Design review of a minibinder against the exonuclease domain of Drosophila exosome component 10

The target was the 3'-5' exonuclease domain of the exosome complex component 10 homolog from Drosophila melanogaster.

Target sequence: VVDTVEKLKQALEELRQAPQIAIDVEHHSYRTFMGITCLVQMSTRSKDYIFDTLILRDDMHILNLVLTDPKKLKILHGADLDIEWLQRDLSLYIVNMFDTHRAAKALNMARLSLAYLLKHYLDLDVDKSLQLADWRMRPLPQQLVDYARQDTHFLIYVYGRMTNDL

Starting minibinder, 74 residues: SREEIRRLARRFFEDVFGPHPELMDEFEEQYRRGAIVNPEMRLLGPDGRILELDAAERREFFRLVVERIERARQ

Modelled complex:
């Protein structure tokens, strides 16, 4: 878990080497005005990152060095809420994106959910039971860490398979 | 609208290049070389809606961002 500025800077240097970055956001809106962004997850083909945005809120903007780079593809699934939260809460912008939900729709697939795509392309059965967990919890339980990592970890591979079908 | 695109470009410039002026040269170079070829992007508009810019709007958005980079160098 990336929860210090030093770890954030190290992650940035590693992300600068990657041509593709998968991104997801965990958000909490219960009893808050506008809600809050609790985690940002990023994965390259070689590594998974979980950024603690409750701690790093004011520092996350350094990731614009990779997120606005048009030579790097950012892969998301159902990106609109992620974009809202990244921009509103963290001042992060995404230039050059691929939304696997949009691509699934263009391919006329039977279902558009990430869980369906993971099963369809990778034969993975995923547990959605933690989707509504309290993402504000600190220290973050390992169970939630593993759950949050999973979605971005495999999303790059879903992207690769979908581009073969397009 | 044109005014909306101008506001989005200003906010993008301030949020991205304000803290990171070292990105200006490469971003402008990529634009001038045509390497920023119509990348998909979505932006949070001033009314809280997610705006998906069409190709013409993206071209204008990036033109305005580069224009601000040029002014910042002078």
């Amino acid at each position: 878990v990336v929860d210090t500025v030093e770890k954030l800077k190290q992650a940035l240097e590693e992300l600068r080497q990657a041509p593709q970055i998968a991104i997801d956001v965990e958000h909490h809106s219960y009893r808050t005005f506008m809600g809050i962004t609790c985690l940002v997850q990023m994965s390259t083909r070689s590594k998974d990152y979980i950024f603690d945005t409750l701690i790093l809120r004011d520092d996350m903007h350094i990731l614009n060095l990779v997120l606005t780079d048009p030579k790097k593809l950012k892969i998301l699934h159902g990106a609109d809420l992620d974009i809202e939260w990244l921009q509103r809460d963290l001042s992060l912008y995404i230039v050059n994106m691929f939304d696997t939900h949009r691509a699934a729709k263009a391919l006329n697939m039977a279902r558009l959910s990430l869980a369906y795509l993971l099963k369809h392309y990778l034969d993975l059965d995923v547990d959605k039971s933690l989707q509504l967990a309290d993402w504000r919890m600190r220290p973050l339980p390992q169970q939630l860490v593993d759950y949050a990592r999973q979605d971005t970890h495999f999303l790059i591979y879903v992207y690769g398979r979908m581009t073969n079908d397009l | 609208s044109r005014e909306e695109i101008r506001r989005l470009a200003r906010r993008f410039f301030e949020d991205v290049f304000g803290p990171h002026p070292e990105l200006m040269d490469e971003f402008e170079e990529q634009y001038r070389r045509g390497a920023i070829v119509n990348p998909e992007m979505r932006l949070l508009g001033p009314d809280g809606r997610i705006l998906e810019l069409d190709a013409a709007e993206r071209r204008e958005f990036f033109r305005l961002v580069v224009e601000r980079i040029e002014r910042a160098r002078q």

The site on the target centred on a largely nonpolar patch formed by Thr68, Pro70, Tyr93 and Val95, with His61, Leu65 and Lys71 around it. It continued across the exposed backbone of Asn96 and Met97 to a charged region holding Asp80, Glu84, Asp99 and Arg102. All structures and outcomes described here were predicted by a structural model and remain plausible but unmeasured. Each mutant was made from the working design, the best one up to that point.

1. V16L/L43F/L44A was predicted to bind worse than the starting design. In the binder's first helix, Leu16 lost the hold Val16 had on the target's Thr68 and Tyr93. In its first strand, Phe43 added contact with target Gln87, while Ala44 kept a backbone hydrogen bond to that residue but stopped packing against it and Arg88. Either loss could have contributed.

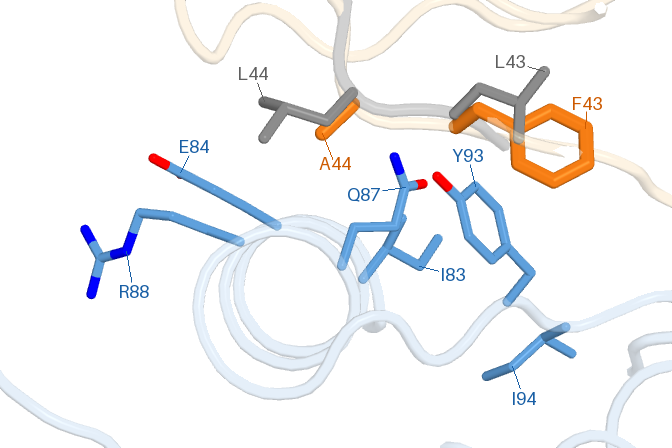
L44A and L43F near target Glu84, Gln87, Arg88 and Tyr93, with old side chains gray, new ones orange and target residues blue. Throughout, dashed lines are the polar contacts of just the one model drawn; the description keeps to bonds found in a majority of the models.

2. L44R came out behind in the prediction. Arginine touched the same target residues as leucine (Glu84, Gln87 and Arg88), so those contacts did not explain the decline. A positive charge beside Arg88 may have been unfavorable.

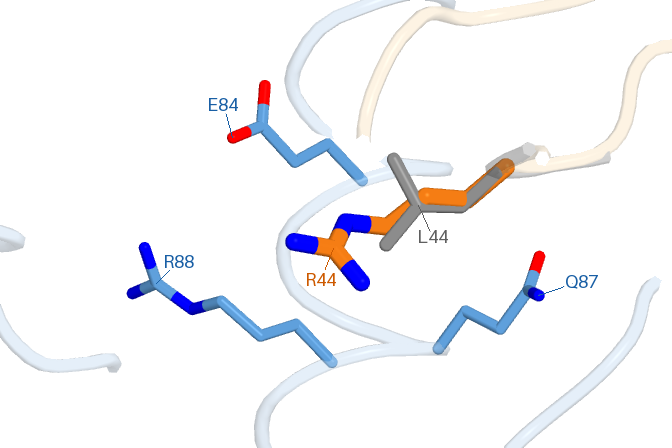
L44R beside target Glu84, Gln87 and Arg88.

3. With M41W/R42N, predicted affinity decreased sharply, and the binder could not be placed reliably. Its Met41 had only grazed the target, whereas Arg42 had formed salt bridges with the target's Asp80 and Asp99. Short, neutral asparagine could not replace them, a likely cause, although the bulky tryptophan may also have interfered.

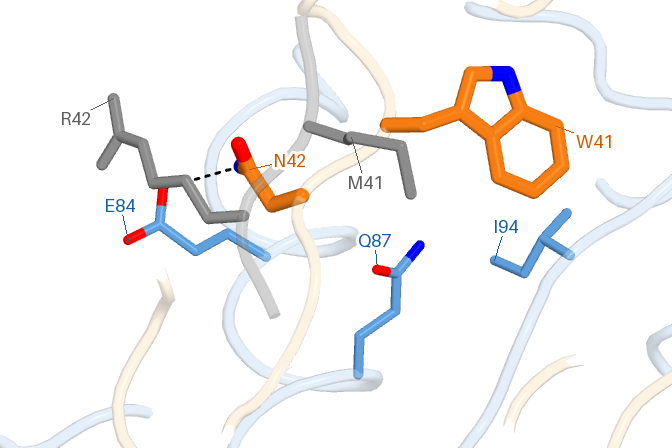
R42N and M41W near target Glu84, Gln87 and Ile94, with the old binder overlaid on the new pose.

4. I36S left predicted affinity about the same and was not kept. Serine gave up this loop position's contact with target Pro70, but the binder's Tyr31 now lay against the proline, perhaps compensating.

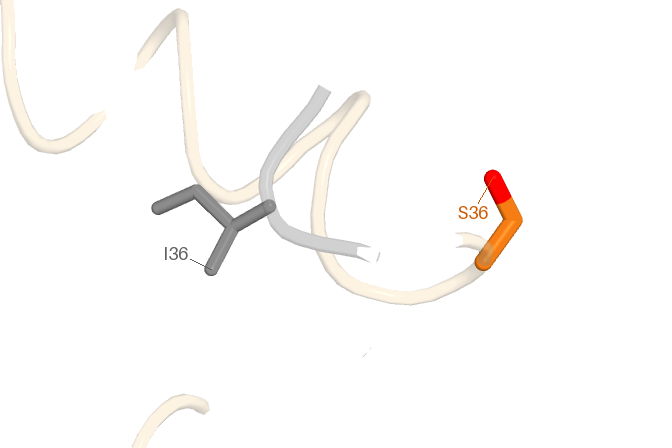
I36S, with the old binder overlaid on the new pose and no target residue near enough to draw.

5. A9V/H20N/L43F was predicted to weaken binding greatly, leaving no dependable model of the complex. The binder's Ala9 had made no steady target contact, but its His20 had hydrogen-bonded to target His61 and rested against Ile62 and Leu65. Asparagine may have served that loop poorly, though the larger side chains at positions 9 and 43 could have shared the blame.

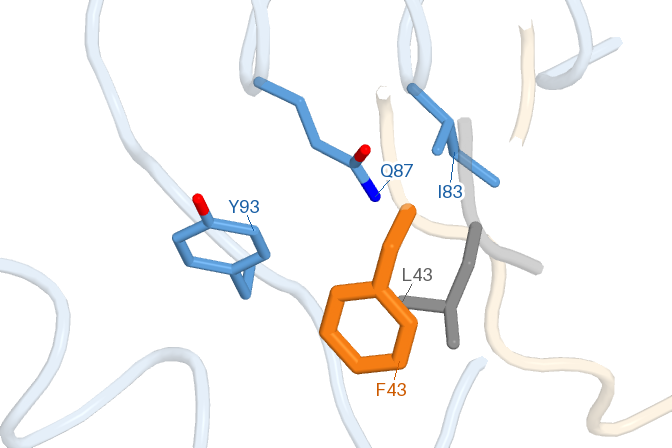
L43F beside target Ile83, Gln87 and Tyr93.

6. V16L/R42Y/L44A came out far behind in the prediction, with its placement uncertain. It shared V16L and L44A with the more mildly impaired first mutant, which cast suspicion on Tyr42. An uncharged ring could not reproduce arginine's pairing with the target's Asp80 and Asp99.

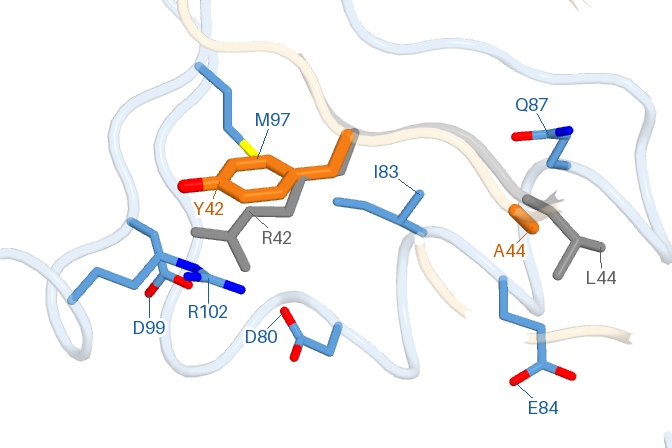
R42Y and L44A among target Asp80, Glu84, Gln87, Asp99 and Arg102.

7. A35E was predicted to strengthen binding and became the working design. Alanine in this binder loop had made no lasting contact, while glutamate reached the target's Lys71 and formed a salt bridge. As the only mutation it earned the credit, probably through this charge pairing at the rim of the site.

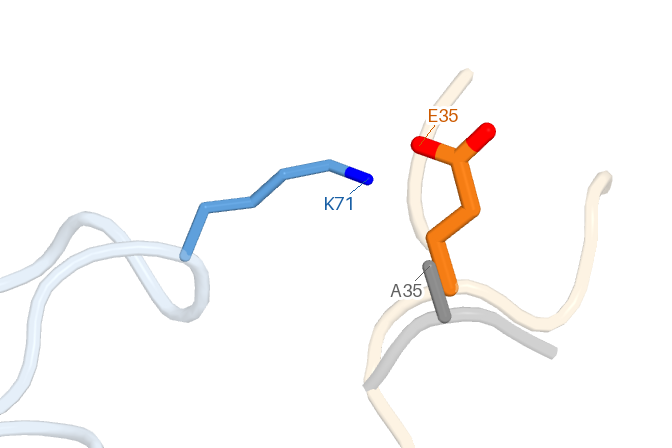
A35E beside target Lys71.

8. M24A/R33S came out level with the new working design in the prediction and was set aside. Both positions, in the binder's second helix, lacked steady target contacts before and after, which probably explained their tolerance of smaller side chains.

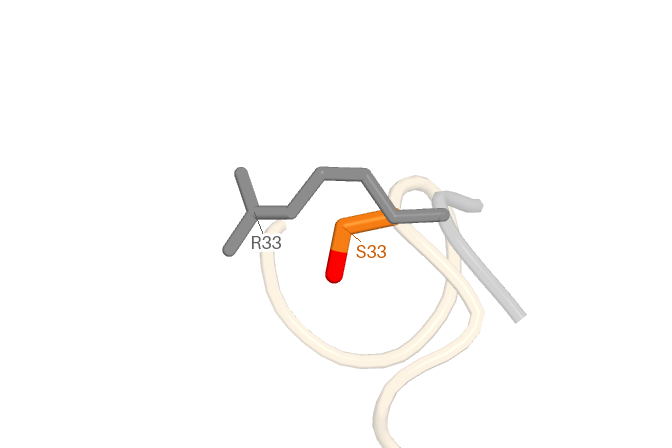
R33S, with no target residue close enough to show.

9. Predicted affinity increased with P39A/E52D, and both mutations were carried forward. The binder's Ala39 lay against target Val95 and Asn96 as proline had, and Asp52 in its second strand preserved the salt bridge to target Arg102. Binder Ile36 also gained contact with Val95. A more flexible loop or a shorter acid may have improved the fit, but the two were not separated.

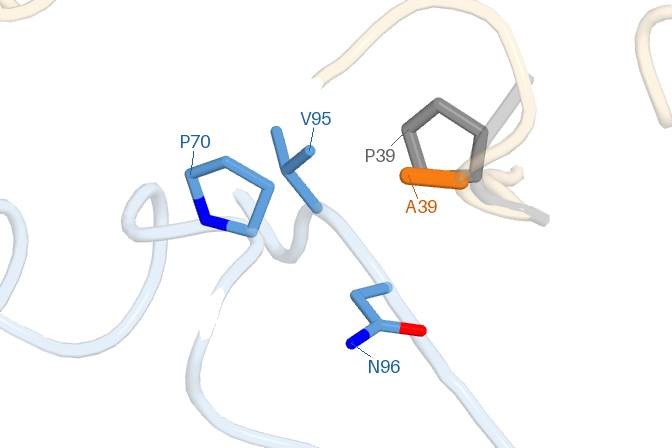
P39A near target Pro70, Val95 and Asn96.

10. H20L/F62W made no appreciable difference to predicted binding and was not adopted. Leu20 still touched the target's His61 and Ile62 but lost Leu65 and the hydrogen bonds to His61, suggesting that those bonds were dispensable. Trp62, in the binder's third helix, met target Val95 as phenylalanine had.

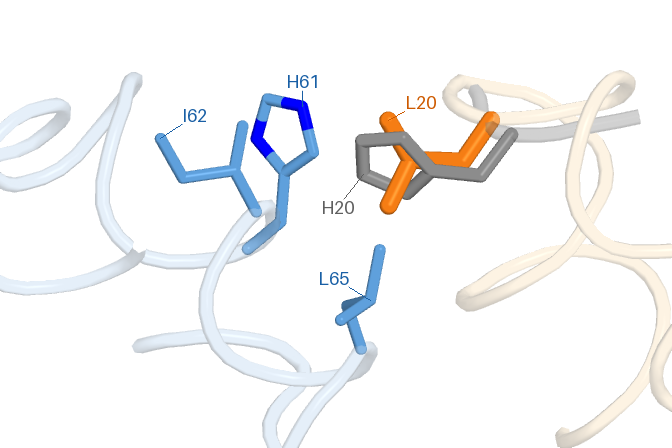
H20L beside target His61, Ile62 and Leu65.

11. I36L/A39P was predicted to bind about as well as the working design, which stayed in place. Leu36 held on to target Pro70 and the restored Pro39 to target Asn96, but both lost Val95. The binder's Met41 picked up that contact, possibly offsetting the loss.

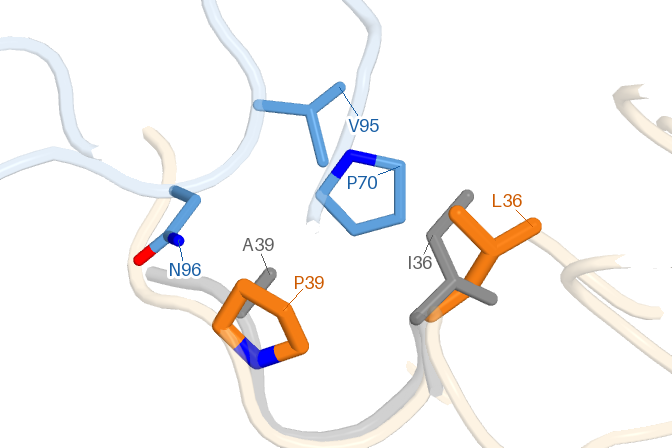
A39P and I36L near target Pro70, Val95 and Asn96.

12. V37E/D54T/F62W also finished level in the prediction and was dropped. Binder loop positions 37 and 54 engaged the target steadily in neither form, and tryptophan again took over phenylalanine's contact with target Val95.

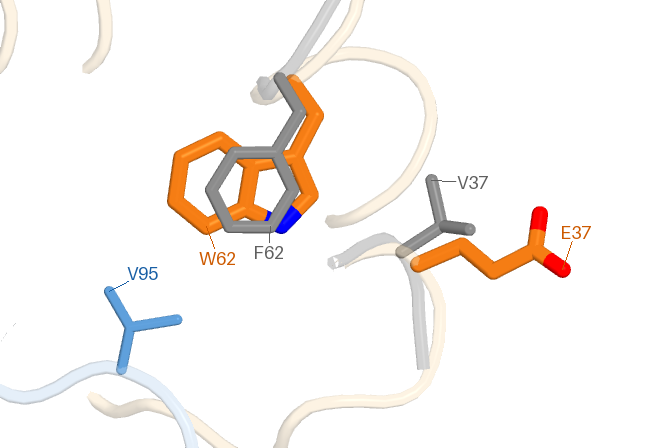
F62W and V37E shown with target Val95.

13. After R10E, predicted affinity was essentially unchanged, so the working design stood. This position in the binder's first helix had no regular partner on the target, which likely explained why even a charge reversal mattered little.

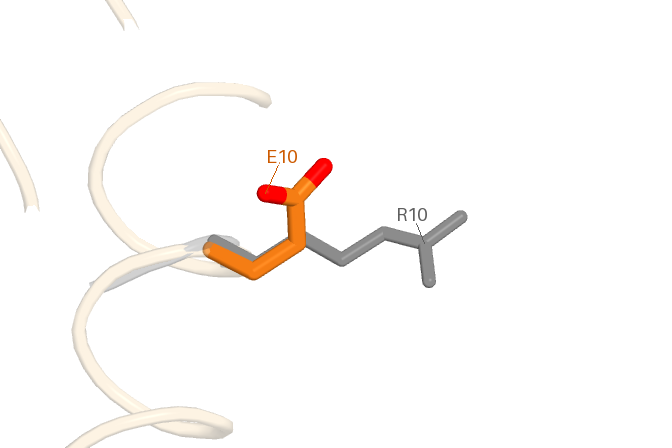
R10E, with no target residue within drawing range.

14. F12E/I50Y/D52S was predicted to bind far worse, and no trustworthy arrangement emerged. The binder's Phe12 had covered the target's Thr68, Tyr93 and Val95, a poor setting for a charge. Its Ile50 had fitted against the target helix at Asp80, Ile83 and Glu84, where tyrosine may have been too large. Ser52 could not form a salt bridge with target Arg102. Any of these could have driven the decline.

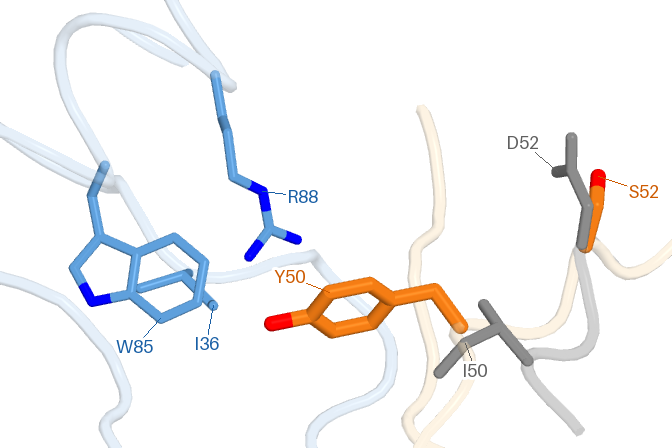
I50Y and D52S with the target's own Ile36, Trp85 and Arg88, the old binder overlaid on the new pose.

15. I36Y/L43F was predicted neither to strengthen nor to weaken binding and was not retained. Tyr36 matched isoleucine's contacts with target Pro70 and Val95, and Phe43 matched leucine's with target Tyr93. Both sites apparently had room for a ring, making L43F a less likely cause of the declines in mutants 1 and 5.

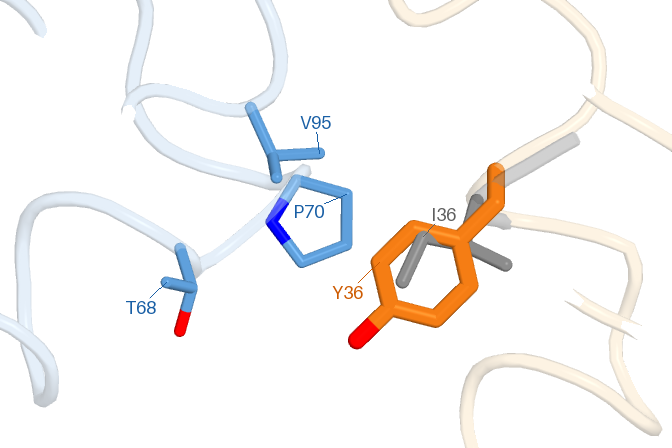
I36Y near target Thr68, Pro70 and Val95.

16. Q30F/I50M came out behind in the prediction. In the binder's second helix, Phe30 traded a hydrogen bond to target Asp69 for packing across Asp69, Pro70 and Lys71, while Met50 kept isoleucine's partners. A nonpolar ring among charges, or methionine's greater flexibility, may have been costly. Binder Val16, Ala39 and Leu44 also lost some packing.

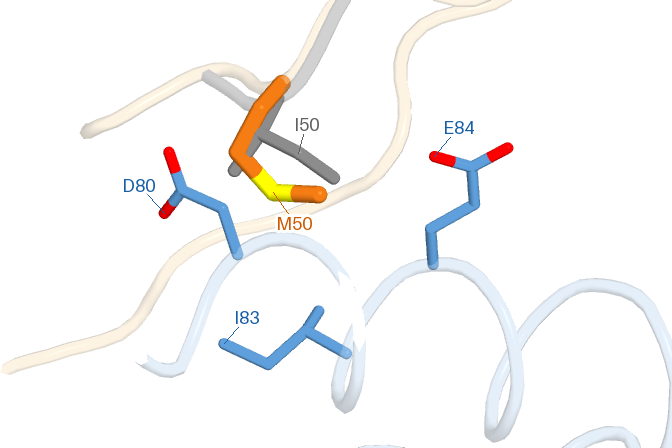
I50M beside target Asp80, Ile83 and Glu84.

17. H20L/I36L/F62W was predicted to bind better and became the working design. Leu20, Leu36 and Trp62 rested on the target's His61, Pro70 and Val95, respectively. Binder Pro19 and Phe27 gained contact with target His61 and Thr68, but they had done so in mutant 10 too, so the contacts did not explain the gain. Only I36L distinguished this mutant from that one, suggesting that it helped in this background, although it had brought no net benefit alongside A39P.

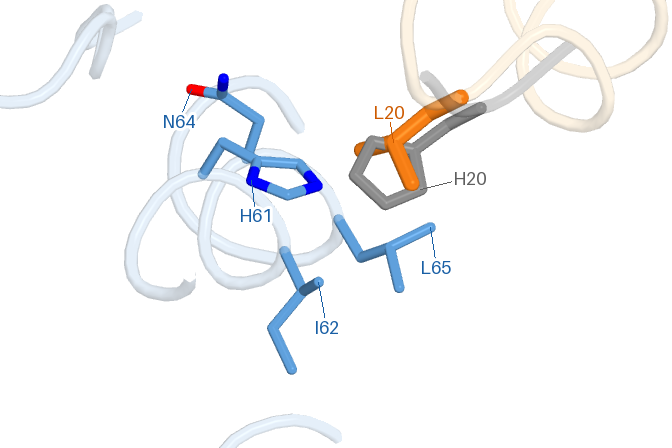
H20L among target His61, Ile62, Asn64 and Leu65.

The best design carried H20L/A35E/I36L/P39A/E52D/F62W. It was predicted to bind far better than the start, with a confidently modelled interface.

Final sequence: SREEIRRLARRFFEDVFGPLPELMDEFEEQYRRGELVNAEMRLLGPDGRILDLDAAERREFWRLVVERIERARQ

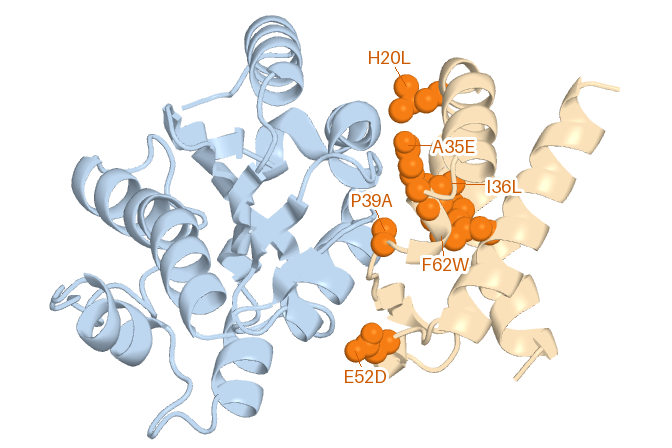
The final complex, with the target pale blue, the binder pale orange and side chains that differ from the start as orange spheres.

Overall, the predictions favored nonpolar cover for the middle of the site. Binder Phe12, Val16 and Leu43 gathered around target Tyr93, supported by a hydrogen bond from binder Asp15, and an aromatic residue at position 62 met target Val95. Binder Glu40 paired its backbone with target Asn96 and Met97, while the branched aliphatic Leu44 and Ile50 lay along the target helix bearing Glu84. Positions 20 and 36 allowed some variety, and the best combination had leucine at both, with alanine at 39.

Around that core, the predictions favored complementary charges: arginine at binder position 42 for target Asp80 and Asp99, an acid at 52 for target Arg102, and glutamate at 35 near target Lys71, although that last bridge was intermittent and absent from the final model. They argued directly against arginine at 44. On evidence from combined mutations only, they also discouraged replacing Arg42, putting a charge at 12, enlarging Val16 or Ile50, shrinking Leu44, and using asparagine at 20 or phenylalanine at 30.